The target is a LAGLIDADG homing endonuclease domain-containing protein from an unclassified Caudoviricetes virus.

Target sequence: MERVIKTVSFFLKCQGAKDFSINQRNNILYVSCSDKKDAIRELYDFIRFDYNPYHKNVLIPTLKNDFLLSIEVKQ

Starting antibody Fv, numbered sequentially along each chain: VH: QVQLQQSGAELMKPGASVKISCKSTGYSGEYSFVEWIKQRPGHGLEWIGEILPAKGMANYNEKFKGKATFTADTSSNTAYMQLSSLTFEDSAVYYCARDNGDTDSAPMEYWGQGTSVTVSS VL: DIVMTQSPSSLSASLGGRVTITCKASQDVRGNLGWYQHRPGKGPRLLIHYANRLHPGIPSRFSGGGSGRDYSFNISNLEPEDIATYYCLQEYGTPTFGGGTKLEIK

Backbone model:
């Protein structure tokens, strides 16, 4: 979980987001960001195509809206 | 096991630039971060920033923006840090550190041996 | 930036003894704290991550604990190889290190 949080935070910072939050409830991360246009959609695509640890399929991203993404971390 | 080998010591003049390398062997993860850390004599450790070599994306400590620049060559498993406009305050030992890049990786799991940079007239 | 106040700055102990090192953060770091061993002439070595998780391959005589702003690190059954400087590191915000603790064994 902690590594996923680091990577999500890193990605958002590189996109120029400065006001975002990552909240964990059990095995699900809720990522919100409203200060950078398209940051949540770009993060969703990054997890689907680039970061979802290649051999494990351990991350399931779901777009809740333009400003909120959930990421389920499967065991 | 992951091993990091850094380039050798550098003796530099003020105003010059220097490029330090960090070669990785034995790691398996594609999305591994390379961290850069500064240690001045009599001072503790200071985080400079990090790069994700797989994407060429970098995140810098505000204190080092404009001073440090990160690049990486994934074909040779080598990360680089360039320090520009050197001053006496840049004299330090510089470390690279890396994780294995999987979901269970700890931050800064593996460290290089350090590269001494001395800036003198 | 989050300031890490590490104590003590130096300490001396006997072989087979026990020592405790502390780090206090200027704000809650939510357990995002690691402990590193640095022997002269070598790169640092990760001992503990996420406050209390022993890194694979590290002897169980090393341990960590704490939460919020207050963290501790313990070495039991001290061995000569434990002569080093120890650092805490928080990564909740911009990563910052404690000032270090130099351990000597008499």
């Amino acid at each position: 979980m902690e590594r996923v949080i680091k990577t999500v935070s890193f990605f958002l910072k590189c996109q120029g987001a400065k006001d975002f939050s990552i909240n964990q409830r059990n095995n699900i991360l809720y990522v919100s960001c409203s200060d950078k246009k398209d940051a949540i959609r770009e993060l969703y695509d990054f997890i689907r195509f680039d970061y979802n640890p290649y051999h494990k399929n351990v991350l399931i991203p779901t777009l809740k809206n333009d400003f909120l993404l959930s990421i389920e971390v499967k065991q | 096991q992951v091993q990091l080998q850094q380039s050798g010591a550098e003796l530099m003049k003020p105003g010059a630039s220097v490029k330090i390398s960090c070669k990785s062997t034995g790691y398996s993860g594609e999305y591994s971060f390379v961290e850069w850390i500064k240690q001045r004599p009599g001072h503790g450790l200071e985080w400079i920033g990090e790069i994700l070599p797989a994407k060429g994306m970098a995140n810098y400590n505000e204190k080092f923006k404009g001073k440090a620049t990160f690049t990486a060559d994934t074909s040779s498993n080598t990360a680089y840090m360039q320090l520009s406009s050197l001053t006496f305050e840049d004299s330090a030992v510089y470390y690279c550190a890396r994780d294995n890049g999987d979901t269970d990786s700890a931050p800064m799991e593996y460290w290089g041996q350090g590269t001494s940079v001395t800036v003198s007239s | 930036d989050i300031v890490m106040t590490q104590s003590p700055s130096s300490l001396s102990a006997s072989l087979g003894g026990r020592v405790t090192i502390t780090c206090k953060a200027s704000q809650d770091v939510r357990g995002n704290l690691g402990w590193y061993q640095h022997r002269p002439g070598k790169g640092p070595r990760l001992l503990i991550h996420y406050a209390n998780r022993l890194h694979p391959g590290i002897p169980s005589r090393f341990s960590g604990g704490g939460s919020g702003r207050d963290y501790s690190f313990n070495i039991s059954n001290l061995e000569p190889e434990d002569i080093a400087t120890y650092y805490c590191l928080q990564e909740y915000g911009t990563p910052t290190f404690g000032g270090g603790t130099k351990l000597e064994i008499k």

All structures and outcomes here come from prediction, and none was measured in a lab.

## Variant 1

Carrying heavy-chain F33D/L52I, the binder is predicted to bind worse than the starting design, which stays as the working design. F33 in CDR-H1 lay against target R3, K6, T7 and F10, and L52 in CDR-H2 also met F10. The variant cannot be placed reliably. Losing the ring is a plausible cause, though the edits are not separated.

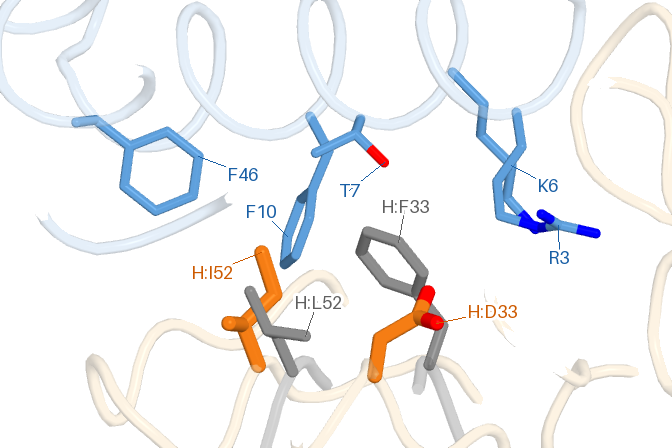
Heavy-chain F33D/L52I near target R3, K6, T7 and F10, with old side chains gray, new ones orange and target residues blue. Dashes in these pictures mark polar contacts in a single prediction; some don't hold up in repeat predictions, and the text doesn't count them.

## Variant 2

The heavy-chain N59D variant is predicted to bind better and becomes the working design. This CDR-H2 position packs against target F10 and K13 both before and after. A negative charge probably suits the nearby lysine, although no salt bridge appears.

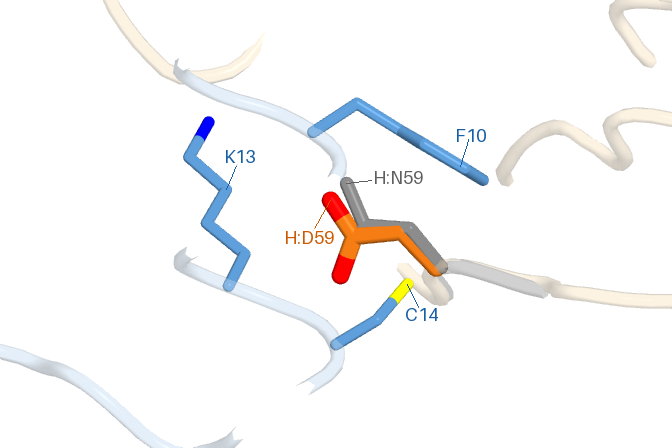
Heavy-chain N59D beside target F10, K13 and C14.

## Variant 3

For heavy-chain Y31W/F33Y, the predicted result is a gain, and both edits are kept. In CDR-H1, Y31 rested on target F46, Y51 and Y54. The larger W31 trades Y54 for D50, N52 and P53, and hydrogen-bonds to the N52 backbone. Y33 stays on target K6 and F10 while its hydroxyl adds a hydrogen bond to T7. Either edit could be responsible.

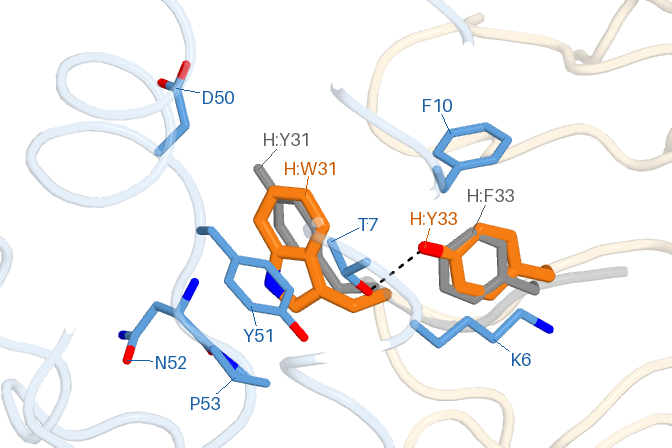
Heavy-chain Y31W/F33Y with target K6, T7, F10 and D50 through P53.

## Variant 4

According to the model, heavy-chain S32L/S105N likely diminishes binding sharply, and it is dropped. S32 had no stable contact, and leucine only grazes target R3. In CDR-H3, position 105 exchanges a hydrogen bond to R3 for packing on target E2. Heavy-chain W31 also loses its bond to target N52, suggesting that the added bulk disturbs the loop.

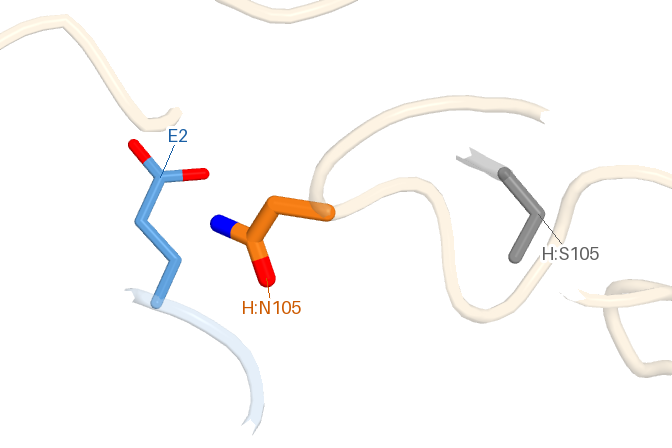
Heavy-chain S105N near target E2, with the old binder laid onto the new pose.

## Variant 5

After heavy-chain G101K/T103M, affinity is expected to fall, so the working design stands. In CDR-H3, G101 brushed target R3, whereas lysine finds no lasting partner. Position 103 moves from target Y54 to H55. A positive charge near R3 may be unwelcome, but either edit could account for the loss.

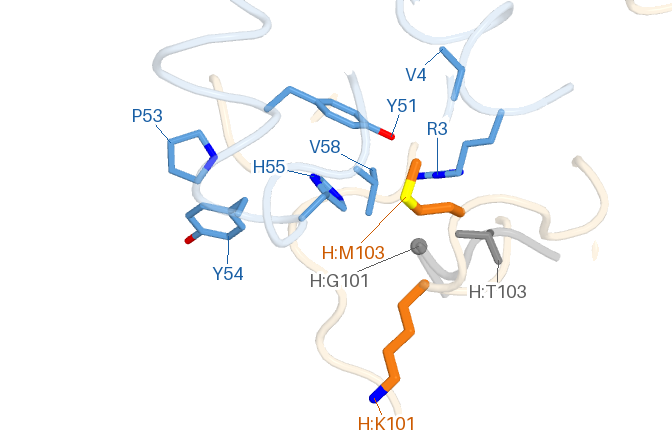
Heavy-chain G101K/T103M among target R3, V4, Y51, Y54 and H55.

## Variant 6

As far as predicted binding goes, heavy-chain D59Q/D102E is detrimental and is set aside. Q59 still meets target F10 and K13, but without a charge. D102 made a backbone hydrogen bond to target R3, which the longer glutamate hardly reaches. Both changes could contribute.

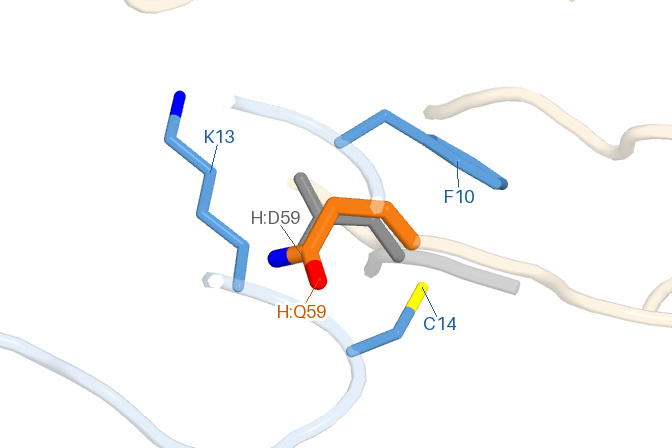
Heavy-chain D59Q beside target F10, K13 and C14.

## Variant 7

With heavy-chain E50W/D102S, the binder is predicted to bind far worse, and neither edit is kept. E50 in CDR-H2 formed a salt bridge with target K6 and packed on F10, while D102 bonded to target R3. No dependable pose remains. Burying K6 against a bulky, neutral ring may explain much of this.

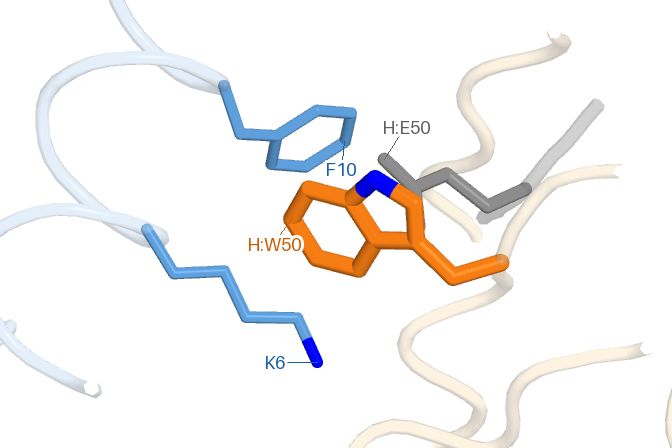
Heavy-chain E50W near target K6 and F10.

## Variant 8

The heavy-chain S32W/L52I variant is expected to be much less able to bind and is discarded. I52 meets target F10 as leucine did. Unlike serine, W32 reaches target R3, Y51 and Y54, but its neighbor W31 loses target Y51, N52 and P53. The new ring appears to compete with the existing one.

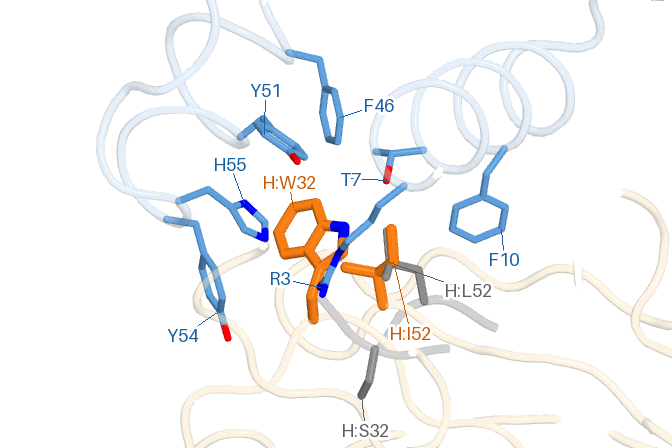
Heavy-chain S32W/L52I with target R3, F10, Y51 and Y54.

## Variant 9

For heavy-chain Y33F/A58T, the computed result is a loss, leaving the working design unchanged. F33 keeps target K6 and F10 but has no hydroxyl for T7. Position 58 in CDR-H2 only skims target F10 and C14 with either residue. The missing hydrogen bond may matter, though A58T cannot be excluded.

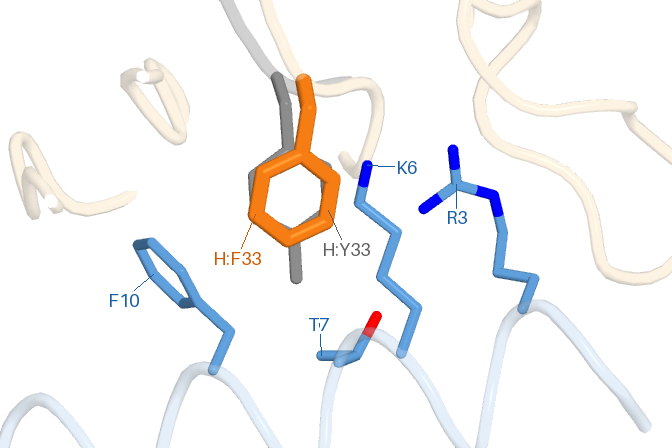
Heavy-chain Y33F with target R3, K6, T7 and F10.

## Variant 10

The model indicates that heavy-chain Y33I likely weakens binding greatly, so tyrosine stays. Isoleucine touches target R3 and K6 but loses F10 and the T7 hydrogen bond, and the pose shifts. This single edit suggests that a branched aliphatic side chain cannot stand in for a flat ring here.

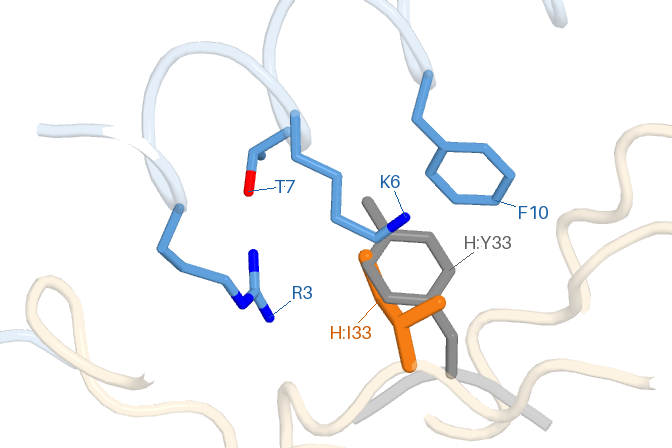
Heavy-chain Y33I with target R3, K6, T7 and F10.

## Variant 11

After heavy-chain Y33I with light-chain R53Y, predicted affinity drops steeply, and the pair is rejected. I33 retains target K6 and F10 this time, but again lacks the T7 bond, and the pose moves. In CDR-L2, tyrosine gives up the salt bridge from R53 to target E2. Since Y33I alone is predicted to cost heavily, the light-chain contribution is unclear.

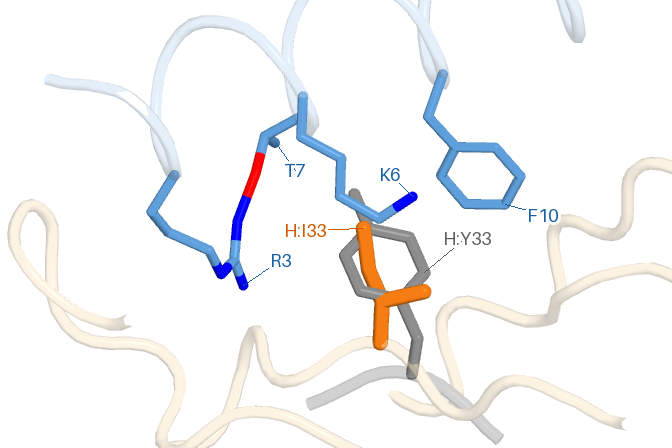
Heavy-chain Y33I beside target R3, K6, T7 and F10.

## Variant 12

In terms of modelled binding, heavy-chain A58F is strongly detrimental and is not adopted. Like alanine, phenylalanine makes only marginal contact with target F10 and C14. The pose shifts, and heavy-chain W31, K55 and S105 lose contacts with target P53, F46 and R3, respectively. The ring may distort CDR-H2, but its own contacts do not explain the loss.

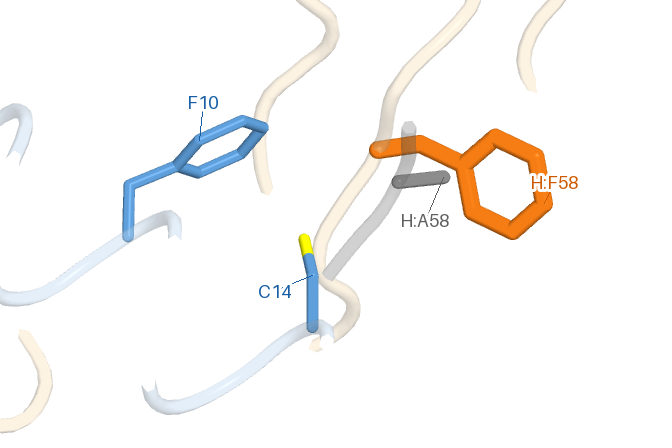
Heavy-chain A58F near target F10 and C14.

## Variant 13

Carrying heavy-chain Y33W/P107D, the binder is predicted to bind about as well as the working design, which is retained. W33 covers target K6, T7 and F10 without tyrosine's hydrogen bond. Position 107 in CDR-H3 has no stable target contact either way, though heavy-chain D104 gains bonds to target M1 and R3. A larger aromatic seems tolerable at 33, at least in this pairing.

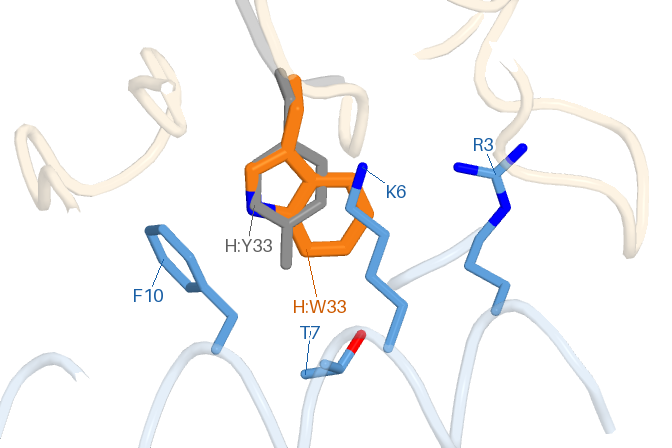
Heavy-chain Y33W with target R3, K6, T7 and F10.

## Variant 14

The heavy-chain T103M/A106I variant is predicted to bind better and becomes the working design. T103 rested on target Y54, whereas the longer, nonpolar methionine reaches V4, Y51 and H55. Heavy-chain W31 picks up target Y54 in place of N52 and P53. Position 106 has no lasting target contact before or after. Methionine's packing is an appealing explanation, but T103M fared worse alongside G101K, and I106 may help shape the loop.

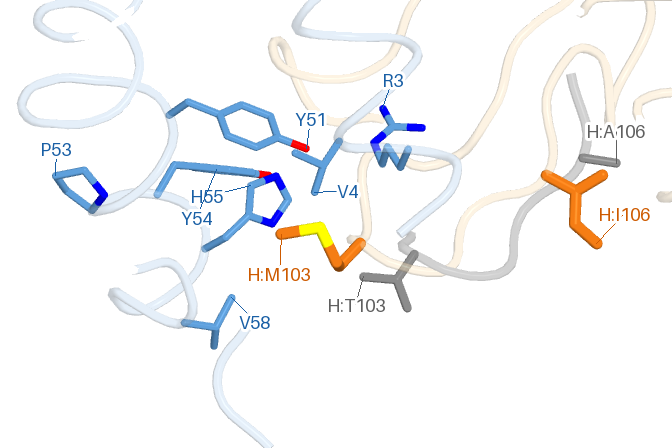
Heavy-chain T103M/A106I near target V4, Y51, Y54 and H55.

## Variant 15

For heavy-chain D59N/G101A, the prediction is a loss relative to the new working design, so neither edit stays. N59 keeps target F10 and K13 but gives up the charge favored in variant 2. Glycine lightly touched target R3, Y54 and H55, while alanine brushes only R3. Heavy-chain M103 also loses target Y51, so both edits may cost something.

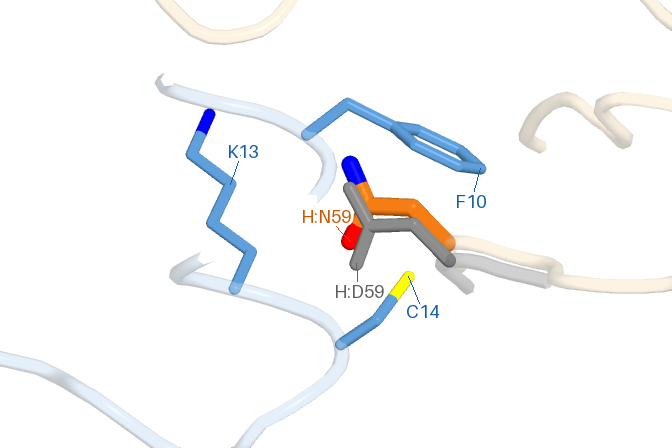
Heavy-chain D59N beside target F10, K13 and C14.

## Variant 16

By the model's account, heavy-chain E50Q likely diminishes binding severely, and glutamate stays. Glutamine is nearly the same size and still packs on target F10, but the salt bridge to K6 disappears. This is the cleanest evidence that the position needs its negative charge.

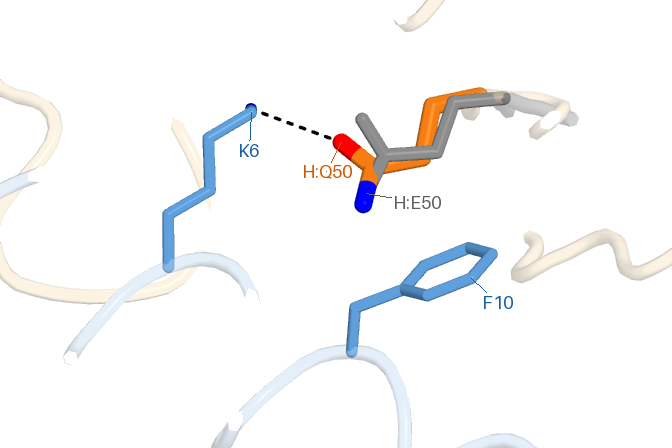
Heavy-chain E50Q near target K6 and F10.

## Variant 17

After heavy-chain S32N/K55G, a large loss of affinity is expected, and the edits are dropped. S32 only grazed target R3, while K55 in CDR-H2 packed on target F46 and formed a salt bridge with D50. The variant has no reliable pose. Glycine can supply neither interaction, though enlarging position 32 may also hurt.

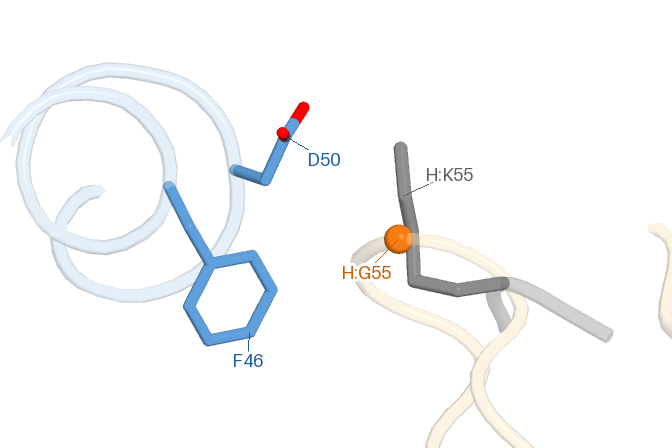
Heavy-chain K55G near target F46 and D50.

## The final design

The best design is variant 14, carrying heavy-chain Y31W/F33Y/N59D/T103M/A106I. It is predicted to bind far better than the start, with a confidently modelled interface.

Final sequence: VH: QVQLQQSGAELMKPGASVKISCKSTGYSGEWSYVEWIKQRPGHGLEWIGEILPAKGMADYNEKFKGKATFTADTSSNTAYMQLSSLTFEDSAVYYCARDNGDMDSIPMEYWGQGTSVTVSS VL: DIVMTQSPSSLSASLGGRVTITCKASQDVRGNLGWYQHRPGKGPRLLIHYANRLHPGIPSRFSGGGSGRDYSFNISNLEPEDIATYYCLQEYGTPTFGGGTKLEIK

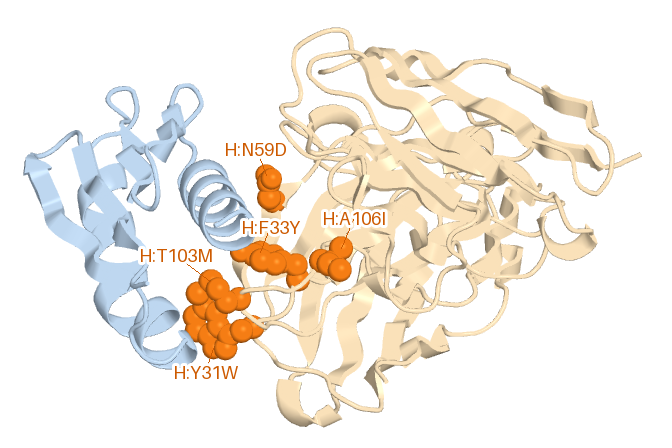
The whole final complex, with the target pale blue, the binder pale orange and side chains that differ from the start as orange spheres.

## What the target asks of a binder

The predictions favor a heavy-chain interface that combines matched charges with aromatic packing on a largely helical site. Heavy-chain E35 and E50 pair with target K6, and even an amide is a poor substitute at 50. Aspartate is preferred at heavy-chain 59, near target K13. Heavy-chain D99 and D102 hold target R3, and heavy-chain K55 meets target D50, though these were never changed alone.

Heavy-chain 33 calls for an aromatic against target K6 and F10, with tyrosine also bonding to T7. Heavy-chain L52 and M57 add nonpolar cover around F10. The target patch of V4, F46, Y51, Y54 and H55 accommodates large hydrophobic side chains at heavy-chain 31 and 103, although W31 arrived together with Y33, and M103 with I106.

The predictions argue against removing the charge at heavy-chain 50 or the ring at 33. They also favor keeping heavy-chain S32, A58 and G101 small: every variant that enlarged one fared worse, though only A58F was tested alone.